The starting design was a helical minibinder of 64 residues, modelled against polynucleotide kinase from Hymenobacter. All structures and binding outcomes here were predicted by computer, and none was measured.

Target sequence: MVILLDLDGVLITTPHWRAVENEPDGFFKFDARATANLATILAETNAALVLTTSHRINHSLAEWAAFFQIRGLAPAAISKVNDRTTLPPAGSRADEVAAWVAAHGTLANYVVLDDDLSLHGLPPAIKSRCVITKPLLGLDADATQQALHILRSYPALPIL

Starting design: PSERELRRALNFLADFYERMGLDLNSPEFRRDLREIAERYVELFPDGDHRRLRRIARTYRRPRR

Structure prediction before any mutation:
């Protein structure tokens, strides 16, 4: 099971007109409710994380593991959606997700957690696995239940 | 102050509902408005919490 995870608008729910506070490790503070909800999903699914966040370019996977651990999150594994080292173009999220799915996701049980409305433009097979978070609420109770439903509803293909 | 920021946040949620084709008359929308107010209560612990909650409870979508 895999979670394609954005941070802004998902775990970082600070209004865009306010500065985001940092934890003592120097990285952004996560919303406590959204963090607890992700911890619940991880505990129930043992999912790996695939980072889609634009912040992914600024830190190594070892740094990401430490950031999540300090915030009480224990994913089975962490990787990045691609190997970009420069800021992705605005509006490119749907393309990045689609490319990852083409390379890895046709047999994978995955969910996309993101607030980017460009995901509405994805093909139905991918779009049905996207949970578009509400502004300021992020990974709330409704989004959490949608994510668990998607991850629990992976269809087993009949063996013929 | 906190009230102006809260009204901005509530309008932002309403914009999202409209762009997603979601129902602004739904109980879900009213629940989400209350939840945003509770987050503003936390951001402004010394603020007027009753007023913040009332703003969300009586929220109506401004005309354009």

Two binder helices lay across a site made mostly of loops. On helix 1, Phe12, Leu13 and Phe16 gathered around target Pro135, while Arg19 and Met20 reached target Leu117. Helix 2 covered target Leu136 and Leu137 and formed salt bridges, including Arg31 to target Asp142, Asp32 to target Lys134, Arg39 to target Asp31 and Glu42 to target Arg33. Below, residues belong to the binder unless assigned to the target.

## Design 1

Mutating isoleucine 36 to proline, tyrosine 40 to aspartate and glutamate 42 to alanine was predicted to destabilize the complex greatly. Asp40 gained a salt bridge to target Arg18, but position 36 lost target Leu137 and position 42 lost target Arg33. Proline, which lacks a backbone amide hydrogen, may also have distorted helix 2.

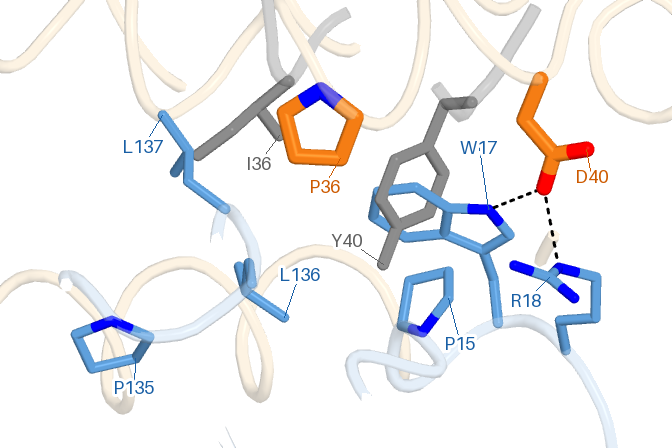
Isoleucine 36 to proline and tyrosine 40 to aspartate (old side chains gray, new orange), with target Trp17, Arg18, Leu136 and Leu137 (blue). These views use one predicted model apiece and draw its polar contacts as dashes; the text follows the consensus of the predictions, so the two can differ.

## Design 2

With phenylalanine 12 to alanine and aspartate 32 to glutamate, the modelled interface improved, giving the best design so far. Ala12 still touched target Pro135 but no longer target His16 or Leu136, and Glu32 kept the aspartate's partners. Removing the bulky ring may have let helix 1 settle differently, as Glu5 gained a hydrogen bond to target Trp17.

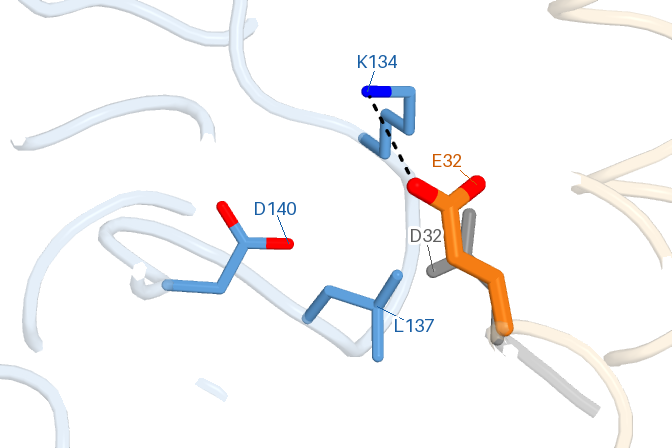
Aspartate 32 to glutamate, with target Lys134, Leu137 and Asp140.

## Design 3

Changing glutamate 32 to aspartate and leucine 43 to tryptophan was predicted to tighten binding, and both mutations were carried forward. Leucine had touched only target Pro15, whereas the broad indole also reached target Trp17 and Arg18. Position 32 kept its contacts, and neighbouring Arg31 regained its original salt bridge to target Asp142. Either mutation could have been responsible.

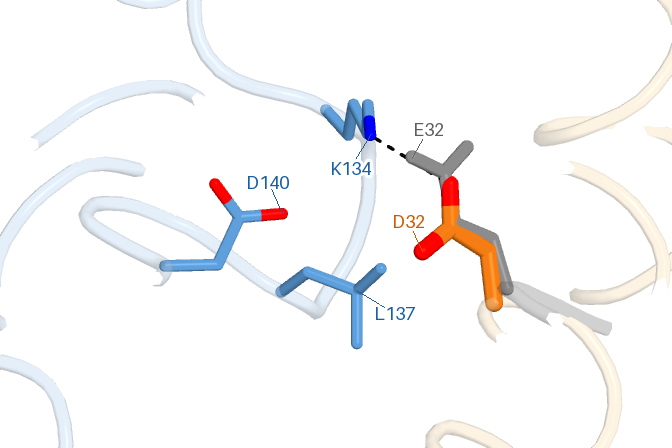
Glutamate 32 to aspartate, with target Lys134, Leu137 and Asp140.

## Design 4

Leucine 13 to isoleucine, aspartate 32 to glutamate and arginine 39 to glutamine together gave far weaker predicted binding. The binder could not be placed reliably, so its new contacts were unknown. Removing Arg39, which had paired with target Asp31 and hydrogen-bonded to the backbone of target Leu136, was one plausible cause.

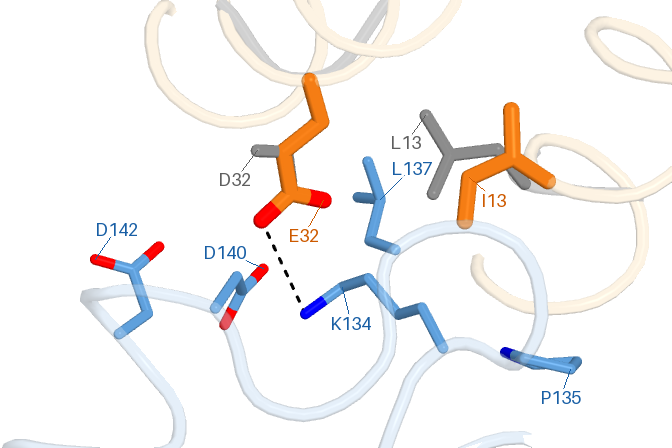
Aspartate 32 to glutamate and leucine 13 to isoleucine, with target Lys134, Pro135 and Leu137.

## Design 5

Mutating tryptophan 43 to leucine and leucine 52 to isoleucine left predicted binding about the same, and neither was kept. Leu43 retained only target Pro15, and position 52, on helix 3, made no lasting target contact. The indole's extra reach therefore seemed dispensable, hinting that Asp32 had mattered in design 3.

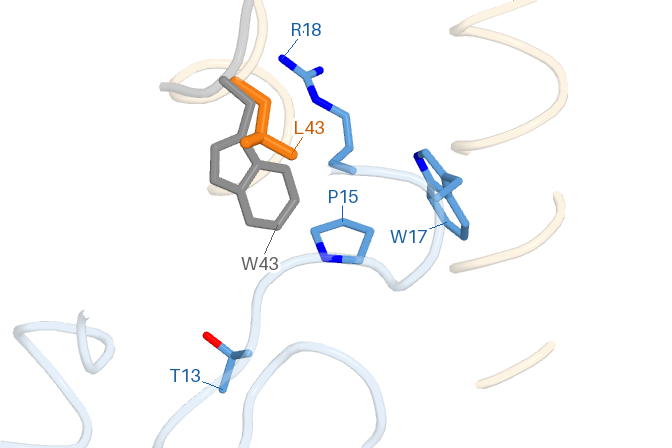
Tryptophan 43 to leucine, with target Pro15, Trp17 and Arg18.

## Design 6

Phenylalanine 16 to tryptophan, arginine 19 to phenylalanine and leucine 52 to isoleucine were predicted to stabilize the complex, and this became the best design so far. Trp16 gave up target Leu117 and Ile132 but hydrogen-bonded to the backbone of target Thr133, which a phenyl ring cannot do. Phe19 kept target Leu117 and added target His120, a pair that plausibly suited an aromatic ring. Ile52 stayed off the interface, so the helix 1 mutations were the likelier contributors, though neither was isolated.

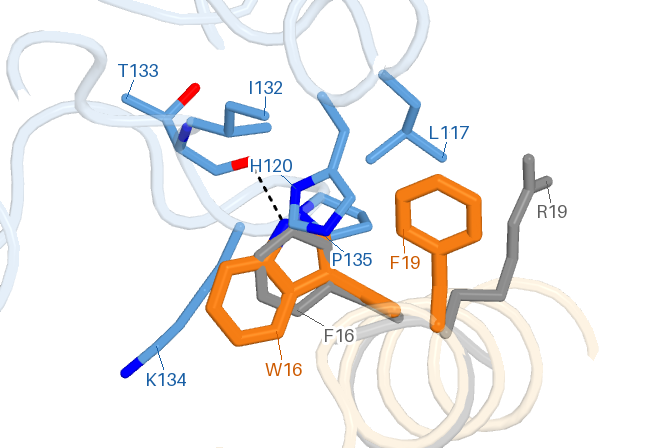
Phenylalanine 16 to tryptophan and arginine 19 to phenylalanine, with target Leu117, His120 and Thr133.

## Design 7

The modelled interface deteriorated with arginine 31 to serine and aspartate 32 to leucine. Leu32 still lay against target Lys134 and Leu137, but the salt bridges to target Lys134 and Asp142 both disappeared. Their loss apparently outweighed any relief from removing a negative charge near target Asp140 and Asp142.

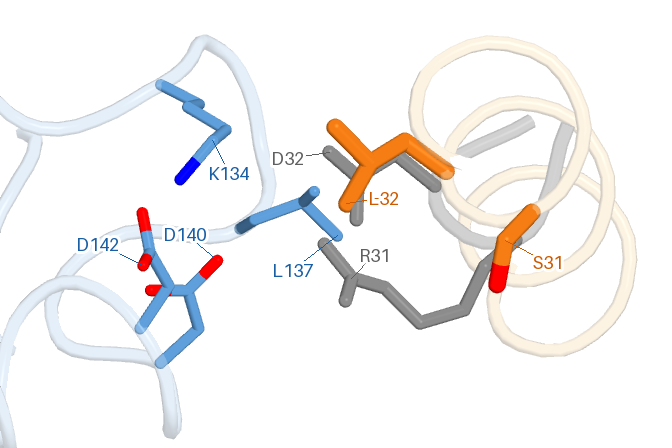
Aspartate 32 to leucine and arginine 31 to serine, with target Lys134, Leu137, Asp140 and Asp142.

## Design 8

Leucine 13 to isoleucine with tryptophan 43 to leucine made little difference to predicted binding, and neither was retained. Ile13 met target Lys134 as leucine had. Leu43 touched target Pro15 and Trp17, and its backbone hydrogen-bonded to target Arg18. Both replacements seemed to preserve enough nonpolar contact.

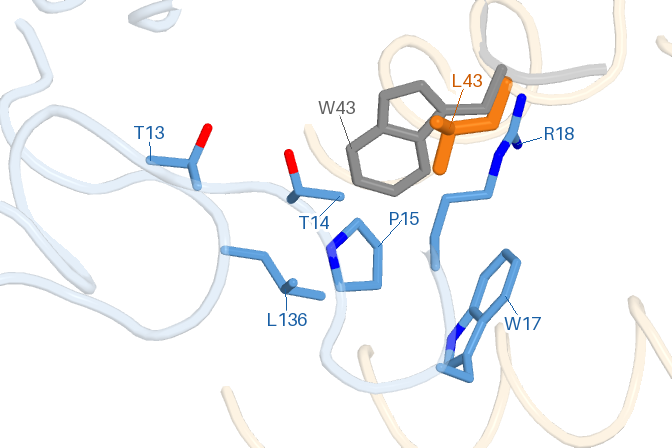
Tryptophan 43 to leucine, with target Pro15, Trp17 and Arg18.

## Design 9

The design carrying leucine 13 to glutamine and tyrosine 40 to arginine was predicted to bind more weakly. Gln13 still touched target Lys134, while position 40 exchanged contact with target Trp17 for hydrogen bonds to the backbone of target Thr13 and Leu136. Arg39 lost its own bond to target Leu136, suggesting that the adjacent arginines competed.

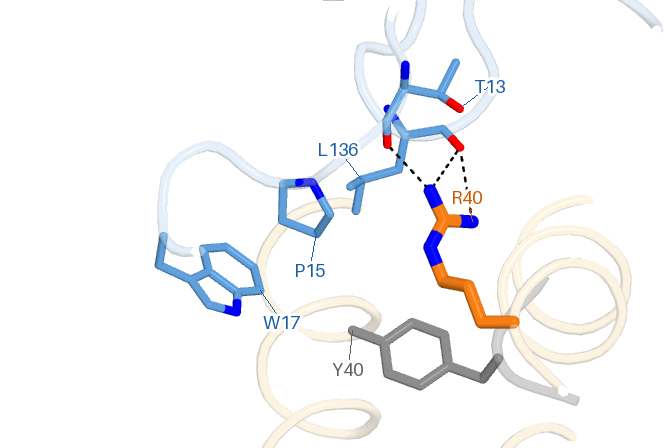
Tyrosine 40 to arginine, with target Thr13, Trp17 and Leu136.

## Design 10

Mutating glutamate 5 to valine, arginine 31 to methionine and glutamate 42 to aspartate was predicted to destabilize the complex. Val5 stayed against target Trp17, but uncharged Met31 lost target Asp142, and Asp42 lost target Arg33, perhaps because it was too short. A new salt bridge from Glu35 to target Arg33 apparently did not compensate.

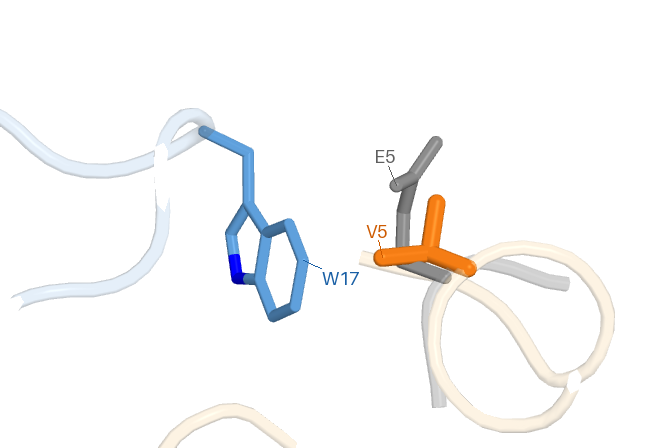
Glutamate 5 to valine, with target Trp17.

## Design 11

With tryptophan 16 to tyrosine, tryptophan 43 to proline and phenylalanine 44 to aspartate, the modelled interface deteriorated. Tyr16 remained well packed and hydrogen-bonded to the backbone of target Ile132 instead of target Thr133. Pro43, ending helix 2, and Asp44, in the following loop, both lost the patch around target Trp17, which was probably the greater cost.

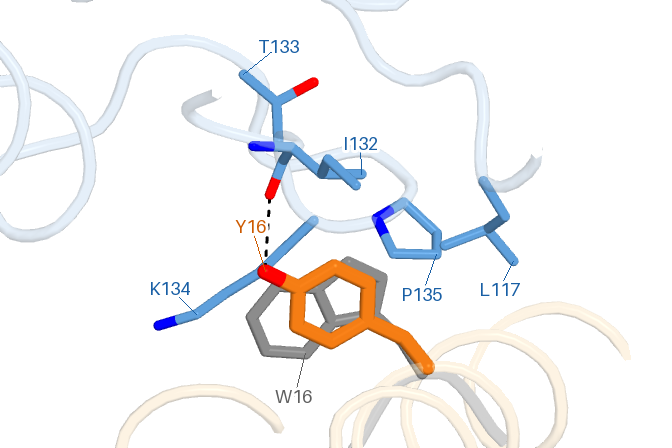
Tryptophan 16 to tyrosine, with target Leu117, Ile132, Thr133 and Pro135.

## Design 12

Tyrosine 17 to isoleucine, glutamate 35 to aspartate and phenylalanine 44 to tyrosine sharply weakened predicted binding. Position 17 lost a marginal contact with target Lys134, and the shorter Asp35 only grazed target Leu137. Position 44 switched from target Trp17 to target Arg18, and Tyr40 and Trp43 also left target Trp17. Uncovering that ring may have contributed.

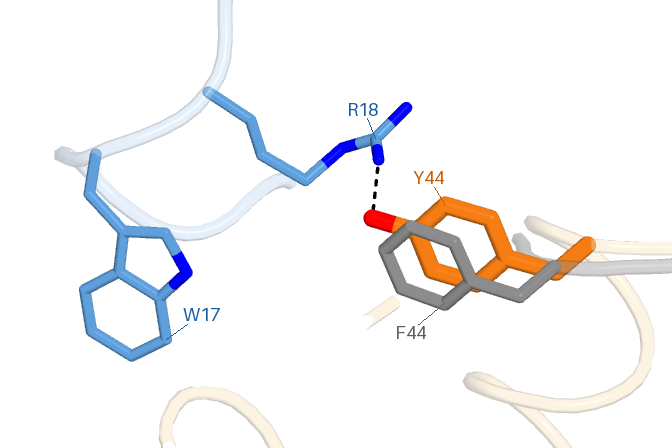
Phenylalanine 44 to tyrosine, with target Trp17 and Arg18.

## Design 13

Changing aspartate 32 to glutamate and tryptophan 43 to tyrosine gave a design predicted to bind more weakly. Both positions kept their partners, and the Tyr43 backbone added a hydrogen bond to target Arg18. Although Trp16 lost its packing against target Thr133, the contacts did not clearly explain the result.

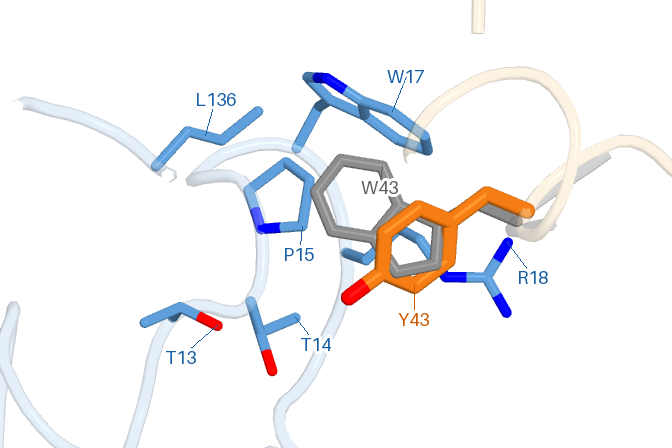
Tryptophan 43 to tyrosine, with target Pro15, Trp17 and Arg18.

## Design 14

Phenylalanine 19 to leucine, arginine 31 to lysine and phenylalanine 44 to glycine were predicted to destabilize the complex. Leu19 still covered target Leu117 and His120, and Lys31 preserved the salt bridge to target Asp142. The clearest loss was at Gly44, which left target Trp17 and may have loosened the loop.

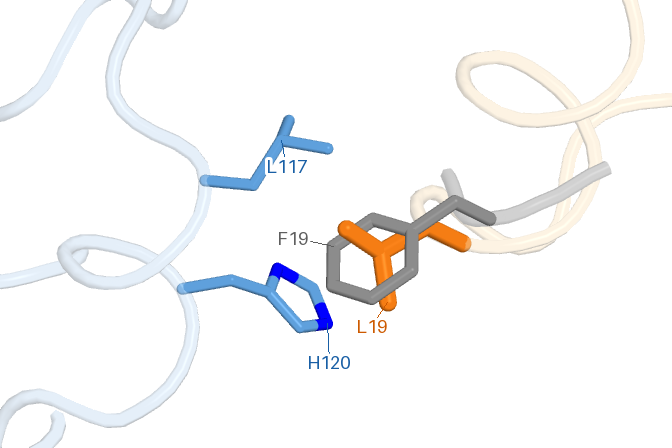
Phenylalanine 19 to leucine, with target Leu117 and His120.

## Design 15

After mutation of methionine 20 to isoleucine and tryptophan 43 to leucine, the modelled interface was about as favorable as before, and neither was adopted. Ile20 only brushed target His120, and Leu43 covered less than the indole had. New contacts from Ile36 and Tyr40 to target Leu136 may have offset these losses.

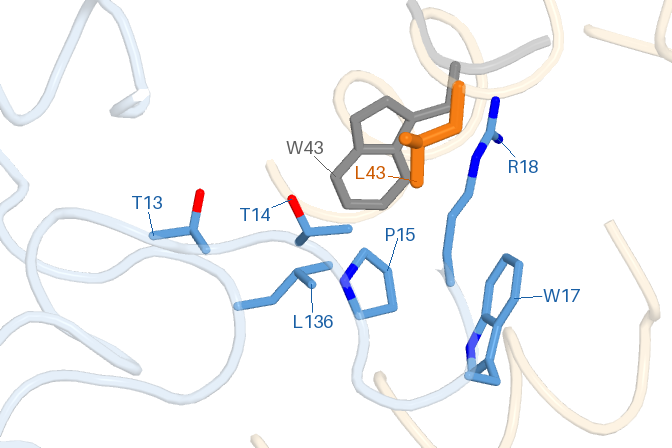
Tryptophan 43 to leucine, with target Pro15, Trp17, Arg18 and Leu136.

## Design 16

Predicted binding weakened with arginine 31 to glycine and arginine 39 to glutamine. Gln39 kept the hydrogen bond to the backbone of target Leu136 but lost the salt bridge to target Asp31 and the packing against target Arg33 and Leu137. Gly31 lost target Asp142 and may also have made helix 2 less stable.

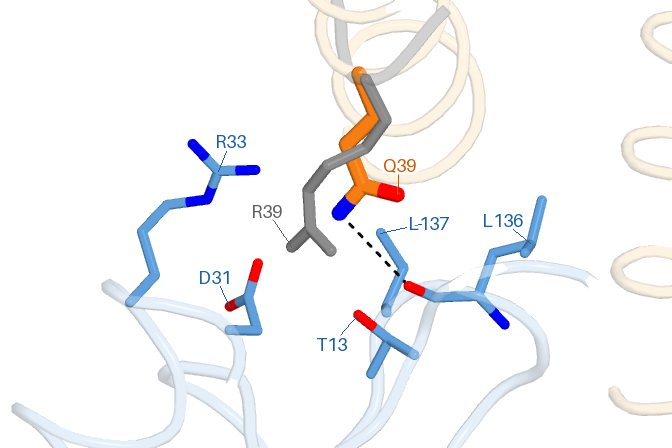
Arginine 39 to glutamine, with target Asp31, Arg33, Leu136 and Leu137.

## Final design and target preferences

Design 6 was the best overall and was predicted to bind far more tightly than the start. It carried phenylalanine 12 to alanine, phenylalanine 16 to tryptophan, arginine 19 to phenylalanine, leucine 43 to tryptophan and leucine 52 to isoleucine.

Final design: PSERELRRALNALADWYEFMGLDLNSPEFRRDLREIAERYVEWFPDGDHRRIRRIARTYRRPRR

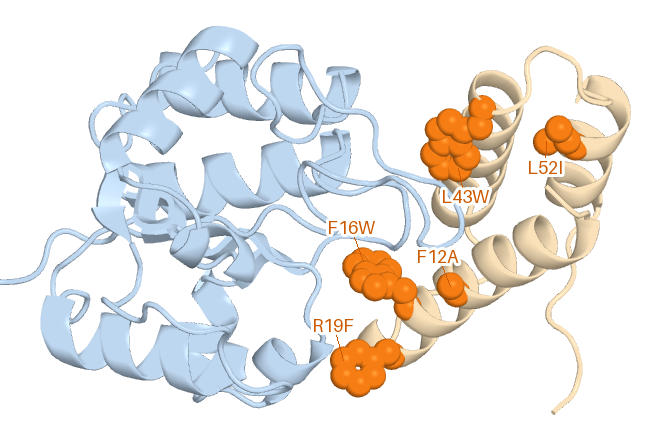
The final complex, with the target pale blue, the binder pale orange and side chains differing from the start as orange spheres.

Because mutations always came in groups, preferences at single positions remained inferences. On helix 1, the predictions favored a small residue at 12 beside target Pro135, tryptophan at 16 bonding to the backbone of target Thr133, and phenylalanine at 19 over target Leu117 and His120. On helix 2, they favored complementary charges of suitable length: Arg31, Asp32, Arg39 and Glu42, facing target Asp142, Lys134, Asp31 and Arg33, respectively. Around target Pro15 and Trp17, they favored nonpolar cover from Tyr40, Phe44 and either tryptophan or leucine at 43. Isoleucine appeared tolerated at 13, 20 and 52.

The predictions argued against neutralizing the helix 2 salt bridges, placing proline or glycine in that helix, putting a charge at 40, or replacing Phe44 with a polar residue or glycine.